Student: The target is a DUF4251 domain-containing protein from a Saprospiraceae bacterium, or possibly one domain of it: MRGIRYLSALWIVLVLTGCSQTSSSGDTGDVPVDLPALLNTIYRGNKSRTVTKTLHYSGQSPETQTIDSADFHQDLKFLESFALNDRSFADQFQQTGTHPARYQAKSKKPYVRSVTIWPGGTEIPDSVHITYAMHQITGTRHMELILKPAGSFRLRVREDNRIQKNLDFEVKEVWTP

The starting design is a 68-residue minibinder: DEQRPYYDYDHLLAKMILGKSASERLWERIVGIRELIRESDDEDVRRQLRRELRDTERAYREAVAEEQ

Predicted structure:
């Protein structure tokens, strides 16, 4: 029966030591991904490539076309709808996982609902998954983004609209087959 | 506000999927909001819709200017 009391003391010390390791996560620029900067990097690196775009409205056949760099740029600019706010992210989101990094909104206030990041071997992630919900008097918009910076994105949009046609579609764009 | 309104990107959504100009989609929204205001008898709802209308009208003017 010797040593049980010493194990309790070690537990207290480990808890206190663990709390001191949070300083590296508290730096400025606290968003887990700077989406506008990432999208600009994707555009600048791939604007001379052939980009294929597949648009699929619910209940219709998918349609695929090649798009020019101006259309590619405009489509990437729309994905800034998923951008995270540096000033409020730490207050509005809770980290729920690390491999992959996973974040959930704490309340219904932010449009972004969840962020999941698979890191790459560089500052550029292998994949970013973002979910989005907006609720207004005029309607609702639900979106899901799967962004693979090396070669593609997939965007799903569902919009229930009281003043315009409803939307239910998916867009996939590929710049590296 | 810390969060950009969803309608700041609505013109780009229109270009992505409908082939419509941004101004055409924003104009449709303006017309629809004005109708909702006329139909509502709740002053709190009307005030929220008037705010959304003013912001949508600003976005419309910006889209028209960009299309020039």
């Amino acid at each position: 029966m010797r040593g049980i009391r010493y194990l309790s003391a070690l537990w207290i010390v480990l808890v206190l030591t663990g709390c001191s390791q949070t300083s590296s996560s508290g730096d400025t620029g606290d968003v887990p991904v700077d989406l506008p900067a990432l999208l600009n990097t994707i555009y600048r690196g791939n604007k001379s490539r052939t980009v294929t775009k597949t648009l699929h409205y619910s209940g219709q056949s998918p349609e695929t076309q090649t798009i020019d760099s101006a259309d590619f740029h405009q489509d990437l600019k729309f994905l800034e709808s998923f951008a995270l706010n540096d000033r409020s992210f730490a207050d509005q989101f809770q980290q729920t996982g690390t491999h992959p990094a996973r974040y959930q909104a704490k309340s219904k206030k932010p449009y972004v609902r969840s962020v999941t990041i698979w890191p790459g071997g560089t500052e550029i992630p292998d994949s970013v998954h973002i979910t989005y919900a907006m609720h207004q008097i005029t309607g609702t918009r639900h979106m899901e983004l799967i962004l693979k910076p090396a070669g593609s994105f997939r965007l799903r949009v569902r919009e229930d609209n009281r003043i315009q046609k409803n939307l239910d579609f998916e867009v996939k764009e590929v710049w590296t087959p | 506000d810390e969060q950009r309104p969803y309608y700041d990107y609505d013109h780009l959504l229109a270009k992505m999927i409908l082939g419509k100009s941004a101004s055409e989609r924003l104009w449709e929204r303006i017309v629809g909001i004005r109708e909702l205001i006329r139909e509502s008898d709740d002053e709190d709802v009307r005030r929220q819709l008037r705010r959304e209308l003013r912001d949508t009208e600003r976005a419309y003017r910006e889209a028209v200017a960009e299309e020039q």

Where does it sit?

Tutor: Everything said here about structure and binding is computed, not measured. The binder's first helix covers a hydrophobic patch that includes the target's Leu55, Phe78, Leu155, Leu167 and Phe169, bordered by polar Gln74, Arg141 and Glu159. Its second helix meets target loop residues Ile163 and Gln164, and its third meets Ile137 and Thr138. This design is the template until another surpasses it.

Student: Should P5E/K15E be avoided?

Tutor: Not necessarily; it is predicted to be neutral, so the template stays. In the first helix, binder Pro5 only grazes the target's Tyr111, and Glu5 finds no lasting partner. Binder Lys15 hydrogen-bonds to the target's Gln74, and so does Glu15. An amide can both donate and accept hydrogen bonds, which may explain why either charge is tolerated.

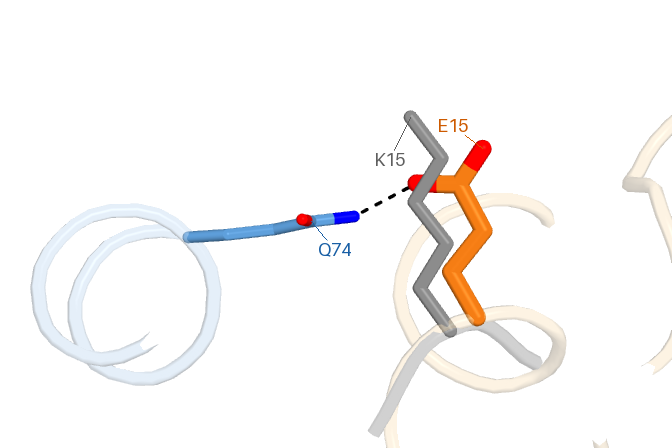
K15E beside target Gln74, with the old side chain gray, the new one orange and target residues blue. In every panel, a dashed line is a polar contact in that particular model; the text goes by what most predictions agree on, which may be fewer bonds.

Student: How does E2N/P5I/L13R/I33Y compare with the template in affinity?

Tutor: It is predicted to fall far short, with no dependable placement on the target. Binder Glu2, Pro5 and Ile33 make only glancing contacts in the template, whereas Leu13 rests on the target's Phe78 and Phe169. Burying a charge against those rings is the likeliest problem, though four edits share the result.

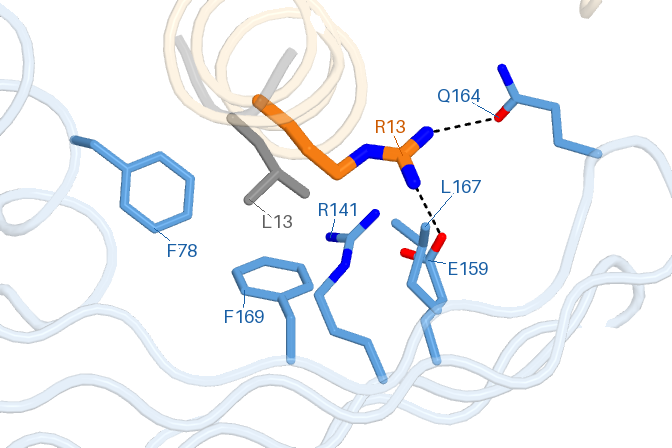
L13R with target Phe78, Arg141, Glu159, Gln164, Leu167 and Phe169.

Student: Does R4F/P5V/R25M/E28Y compromise recognition of the target?

Tutor: Yes, severely in the prediction, which settles on no clear binding mode. Three of the replaced residues hardly reach the target. The fourth, Arg25 in the second helix, forms a salt bridge with the target's Glu159 and lies against Gln164. Methionine cannot keep that bridge, but its share of the loss is unknown.

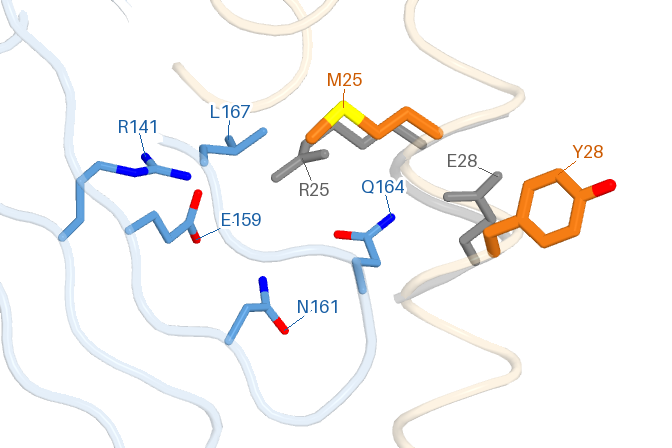
R25M and E28Y with target Arg141, Glu159, Asn161, Gln164 and Leu167.

Student: What would you anticipate from L13R/E28A?

Tutor: A large predicted decline, again without a reliable complex. Binder Glu28 merely brushes the target's Gln164, so suspicion falls on trading Leu13's aromatic contacts for a charge. Both designs carrying Arg13 fare badly, suggesting that this spot needs a nonpolar side chain.

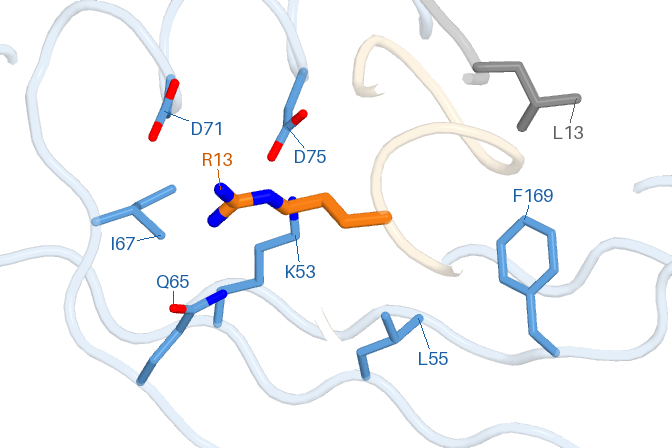
L13R, overlaid on the earlier design's pose, with target Lys53, Leu55, Gln65, Ile67, Asp71, Asp75 and Phe169.

Student: Should Y9F/R29D be avoided?

Tutor: Yes, predicted binding drops, and the binder's position becomes uncertain. Binder Tyr9 lies against the target's Phe78, Glu80 and Ser81, and phenylalanine removes only its hydroxyl. Binder Arg29 lies along the target's Ile163 and hydrogen-bonds to Gln164. Aspartate might relieve repulsion from the target's Arg141, but may be too short for those loop contacts. Either edit could be responsible.

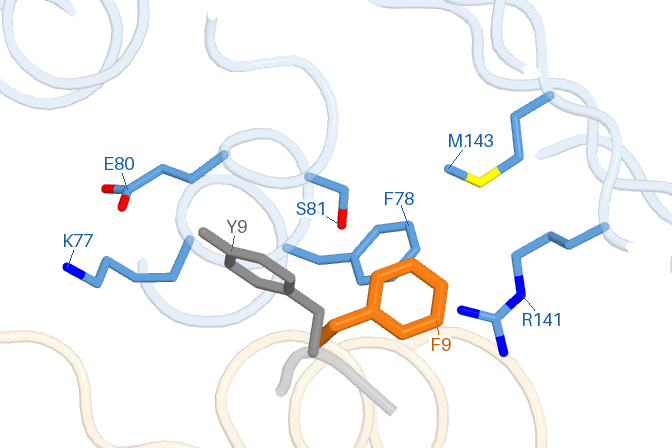
Y9F, overlaid on the earlier design's pose, with target Lys77, Phe78, Glu80, Ser81, Arg141 and Met143.

Student: How does M16V compare with the template?

Tutor: It outperforms it in predicted affinity and becomes the new template. Binder Met16 reaches the target's Asp75, Phe78, Leu155 and Val171, while Val16 holds no consistent contact. The binder shifts, however: its His11 gains a hydrogen bond to the target's Gln74, its Leu12 meets Asp75, and its Ile17 packs against Tyr57. Removing the long side chain may let the helix settle more favorably.

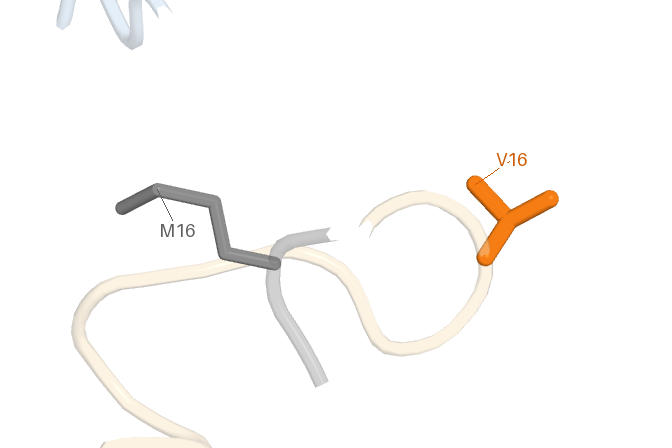
M16V, with the old binder overlaid on the new pose and no target residue near enough to draw.

Student: Does R25Y compromise recognition?

Tutor: Yes, modelled recognition weakens, so Arg25 stays. Tyr25 keeps the backbone hydrogen bond to the target's Gln164 and adds packing there. But the binder moves, its His11 losing the target's Gln74 and its Ile17 losing Leu55. The cost may lie in that movement more than in the tyrosine's own contacts.

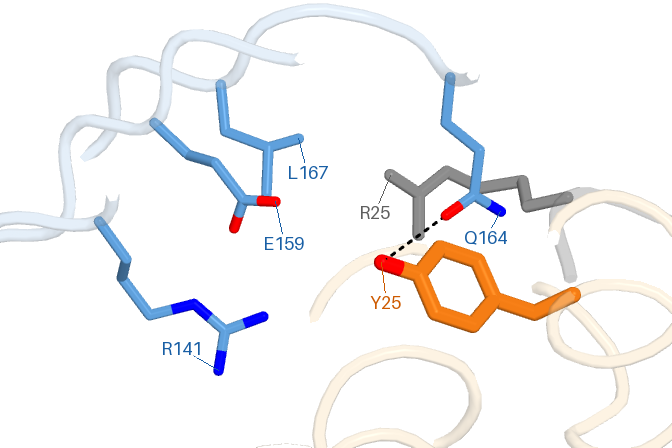
R25Y with target Arg141, Glu159, Gln164 and Leu167.

Student: What would you anticipate from H11V?

Tutor: A steep decline in predicted binding. Binder His11 lies against the target's Gln74 and hydrogen-bonds to it, with a backbone-mediated bond to Lys53 as well. Val11 keeps none of this. Since the edit comes alone, it suggests that this polar rim prefers a side chain able to hydrogen-bond.

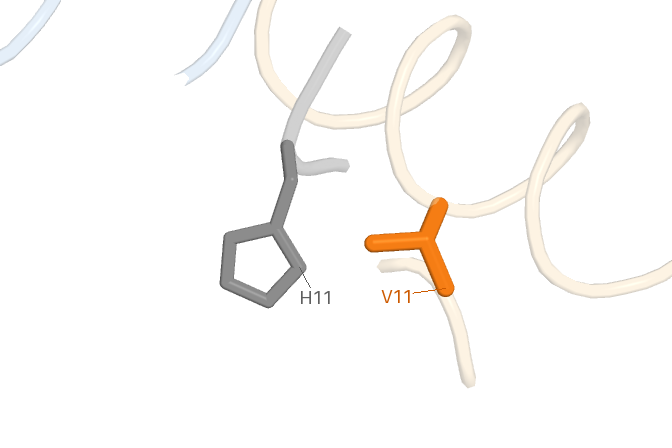
H11V, with the old binder overlaid on the new pose and no target residue near enough to draw.

Student: Should P5A/K15R be avoided?

Tutor: On this template, yes; predicted binding drops sharply. Ala5 gives up the proline's packing on the target's Met134. Arg15, replacing a lysine now without a regular partner, gains a salt bridge to the target's Asp71 and a hydrogen bond to Gln74. Yet the binder shifts, and its His11 loses its own bond to Gln74. A new salt bridge need not improve the whole interface.

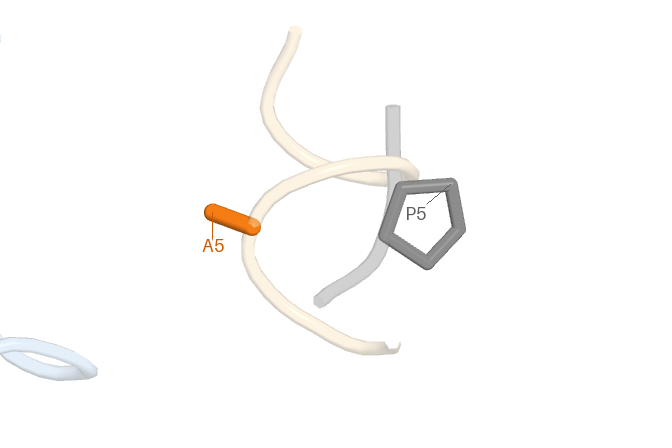
P5A, with the old binder overlaid on the new pose and no target residue near enough to draw.

Student: How does K15R/I17V compare with the template?

Tutor: Its computed affinity falls short. Neither lysine nor arginine at binder position 15 engages the target consistently here. Binder Ile17 spans the target's Leu55 and Tyr57, while valine, one carbon smaller, reaches only Tyr57. That lost packing is a plausible cause.

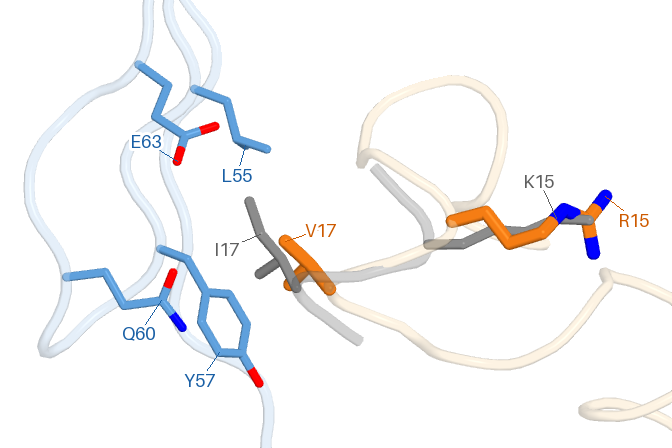
I17V and K15R with target Leu55, Tyr57, Gln60 and Glu63.

Student: Does L13V/L18A/E28A/G32Y compromise recognition?

Tutor: Yes, heavily in the model, which finds no convincing arrangement. Binder Leu13 packs against the target's Leu55 and Phe169, while Leu18, Glu28 and Gly32 only skim Leu167, Gln164 and Ile163, respectively. Three side chains shrink and a bulky ring appears beside the target's loop, so no single edit can be blamed.

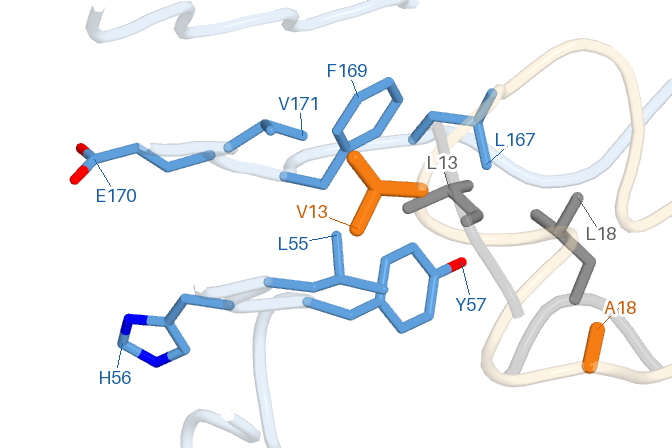
L13V and L18A, overlaid on the earlier design's pose, with target Leu55, His56, Tyr57, Leu167, Phe169, Glu170 and Val171.

Student: What would you anticipate from D10H/L12F/K15R/V45T?

Tutor: A predicted improvement, and all four edits enter the template. Binder Leu12 touches the target's Asp75, Phe78 and Val171; Phe12 instead packs against Phe78, Leu155 and Phe169, a hydrophobic setting well suited to a ring. Arg15 forms a salt bridge with the target's Asp75, although it also nears positively charged Lys53. His10 just grazes the target's Arg141, and Thr45 keeps the valine's contact with Ile137.

The binder also shifts, bringing its Tyr9 against the target's Met143 and Glu159, while its His11 loses the bond to Gln74. Phe12 is an appealing explanation, but the credit belongs to the set.

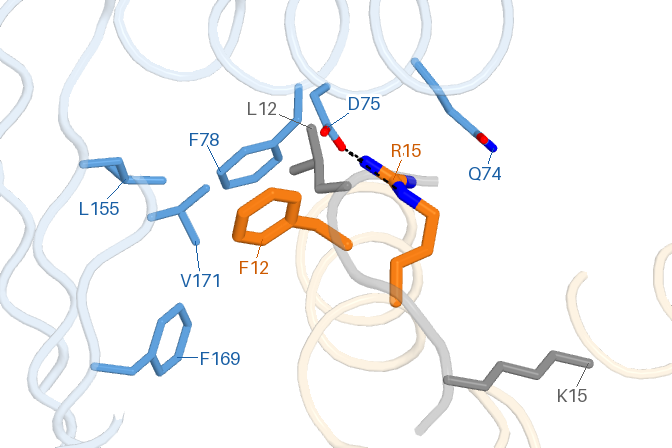
L12F and K15R, with the old binder overlaid on the new pose, among target Gln74, Asp75, Phe78, Leu155, Phe169 and Val171.

Student: Should I17V/E28L be avoided?

Tutor: Yes, binding is expected to drop. Binder Ile17 now rests on the target's Leu167, whereas Val17 scarcely reaches Tyr57. Binder Glu28 now hydrogen-bonds to the target's Gln164, which leucine's side chain cannot do. Both losses could matter, and valine at 17 again accompanies a decline.

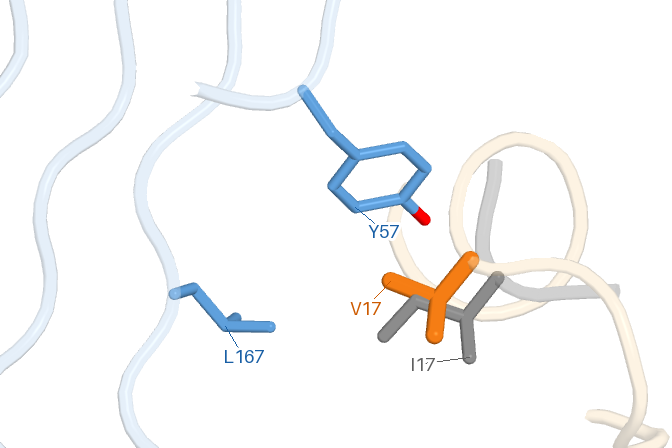
I17V with target Tyr57 and Leu167.

Student: How does L13V/K20M compare with the template?

Tutor: It is predicted to outperform it, and both edits carry forward. Val13 retains the leucine's contacts with the target's Leu167 and Phe169, and binder position 20, in a loop, has no stable contact as lysine or methionine. Binder Ile17 gains the target's Tyr57 and Phe169, while binder Val16 loses Leu55 and Phe169. Subtle repacking may help, but the contacts give no clear explanation. Valine at 13 is evidently tolerated in this setting.

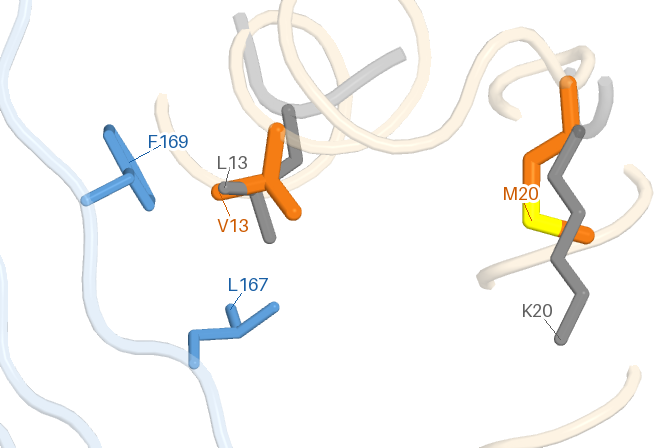
L13V and K20M with target Leu167 and Phe169.

Student: Does P5A/R25Y compromise recognition?

Tutor: No, predicted recognition improves, making this the template. Ala5 loses only a faint touch on the target's Ser81. Tyr25 keeps the packing and backbone hydrogen bond at the target's Gln164 but gives up the salt bridge to Glu159, and binder Arg15 loses both its bridge to Asp75 and its unfavorable closeness to Lys53. These contacts don't readily explain the gain. Each edit appears in an earlier design that declines, so their effects seem to depend on the surrounding residues.

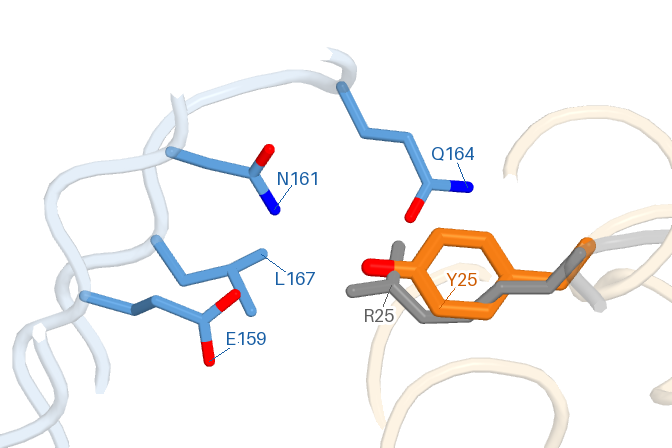
R25Y with target Glu159, Asn161, Gln164 and Leu167.

Student: What would you anticipate from F12I/E28D?

Tutor: A decline in modelled binding, leaving the template unchanged. Binder Phe12 touches the target's Phe78, Leu155 and Phe169, but Ile12 reaches only Phe78. Asp28 gains a hydrogen bond to the target's Gln164, which the glutamate now only brushes. That apparently cannot offset the lost ring, though the edits are not separated.

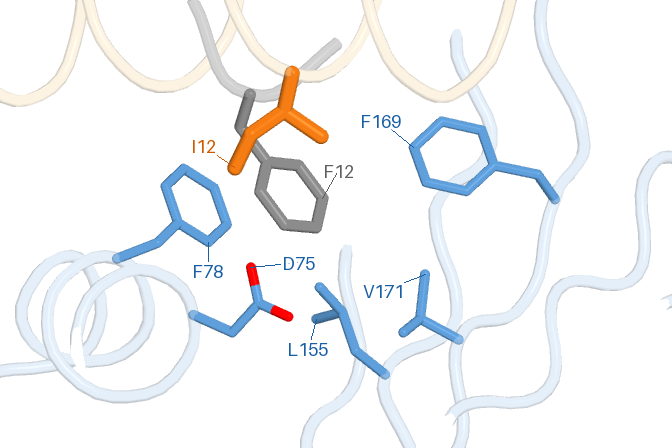
F12I with target Asp75, Phe78, Leu155, Phe169 and Val171.

Student: Which design is best overall?

Tutor: The one carrying P5A/D10H/L12F/L13V/K15R/M16V/K20M/R25Y/V45T. It has a confidently modelled interface and is predicted to bind far better than the start. Its sequence is: DEQRAYYDYHHFVARVILGMSASEYLWERIVGIRELIRESDDEDTRRQLRRELRDTERAYREAVAEEQ

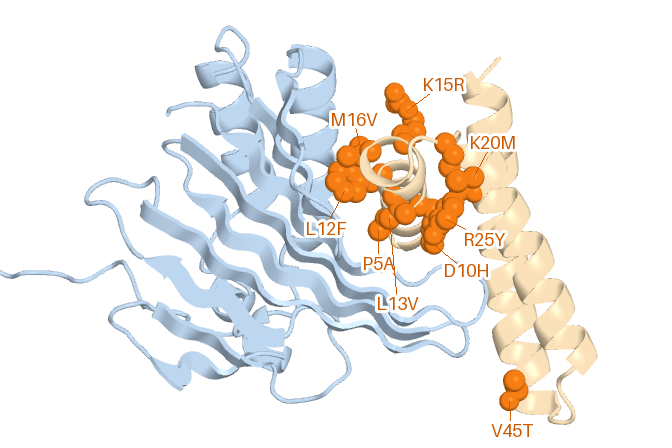
The whole final complex, with the target pale blue, the binder pale orange and side chains that differ from the start as orange spheres.

Student: So what does this target want from a binder?

Tutor: The predictions favor a first helix that fits the hydrophobic patch closely. That means phenylalanine at binder position 12 against the target's Phe78, Leu155 and Phe169, a nonpolar residue at 13 against Leu167, isoleucine at 17 against Tyr57 and Phe169, and valine over methionine at 16.

At the rim, they favor hydrogen bonding. In the final model, binder Tyr9 packs against the target's Phe78, Met143 and Val157 and bonds to Arg141 and Glu159, while binder His11 and Arg15 bond to Gln74.

The other helices hold the target's loops. Binder Tyr25 and Arg29 engage the target's Gln164, and binder Ile33 and Leu36 cover Ile163. Binder Thr45, Gln48 and Leu49 surround the target's Ile137, and binder Glu52 bonds to Thr138.

The predictions argue against valine at binder position 11 and, from combined edits only, against arginine at 13, smaller side chains at 12 or 17, and the Y9F/R29D pair. They also favor judging each edit on its current template, since the same substitution can accompany a loss in one and a gain in another.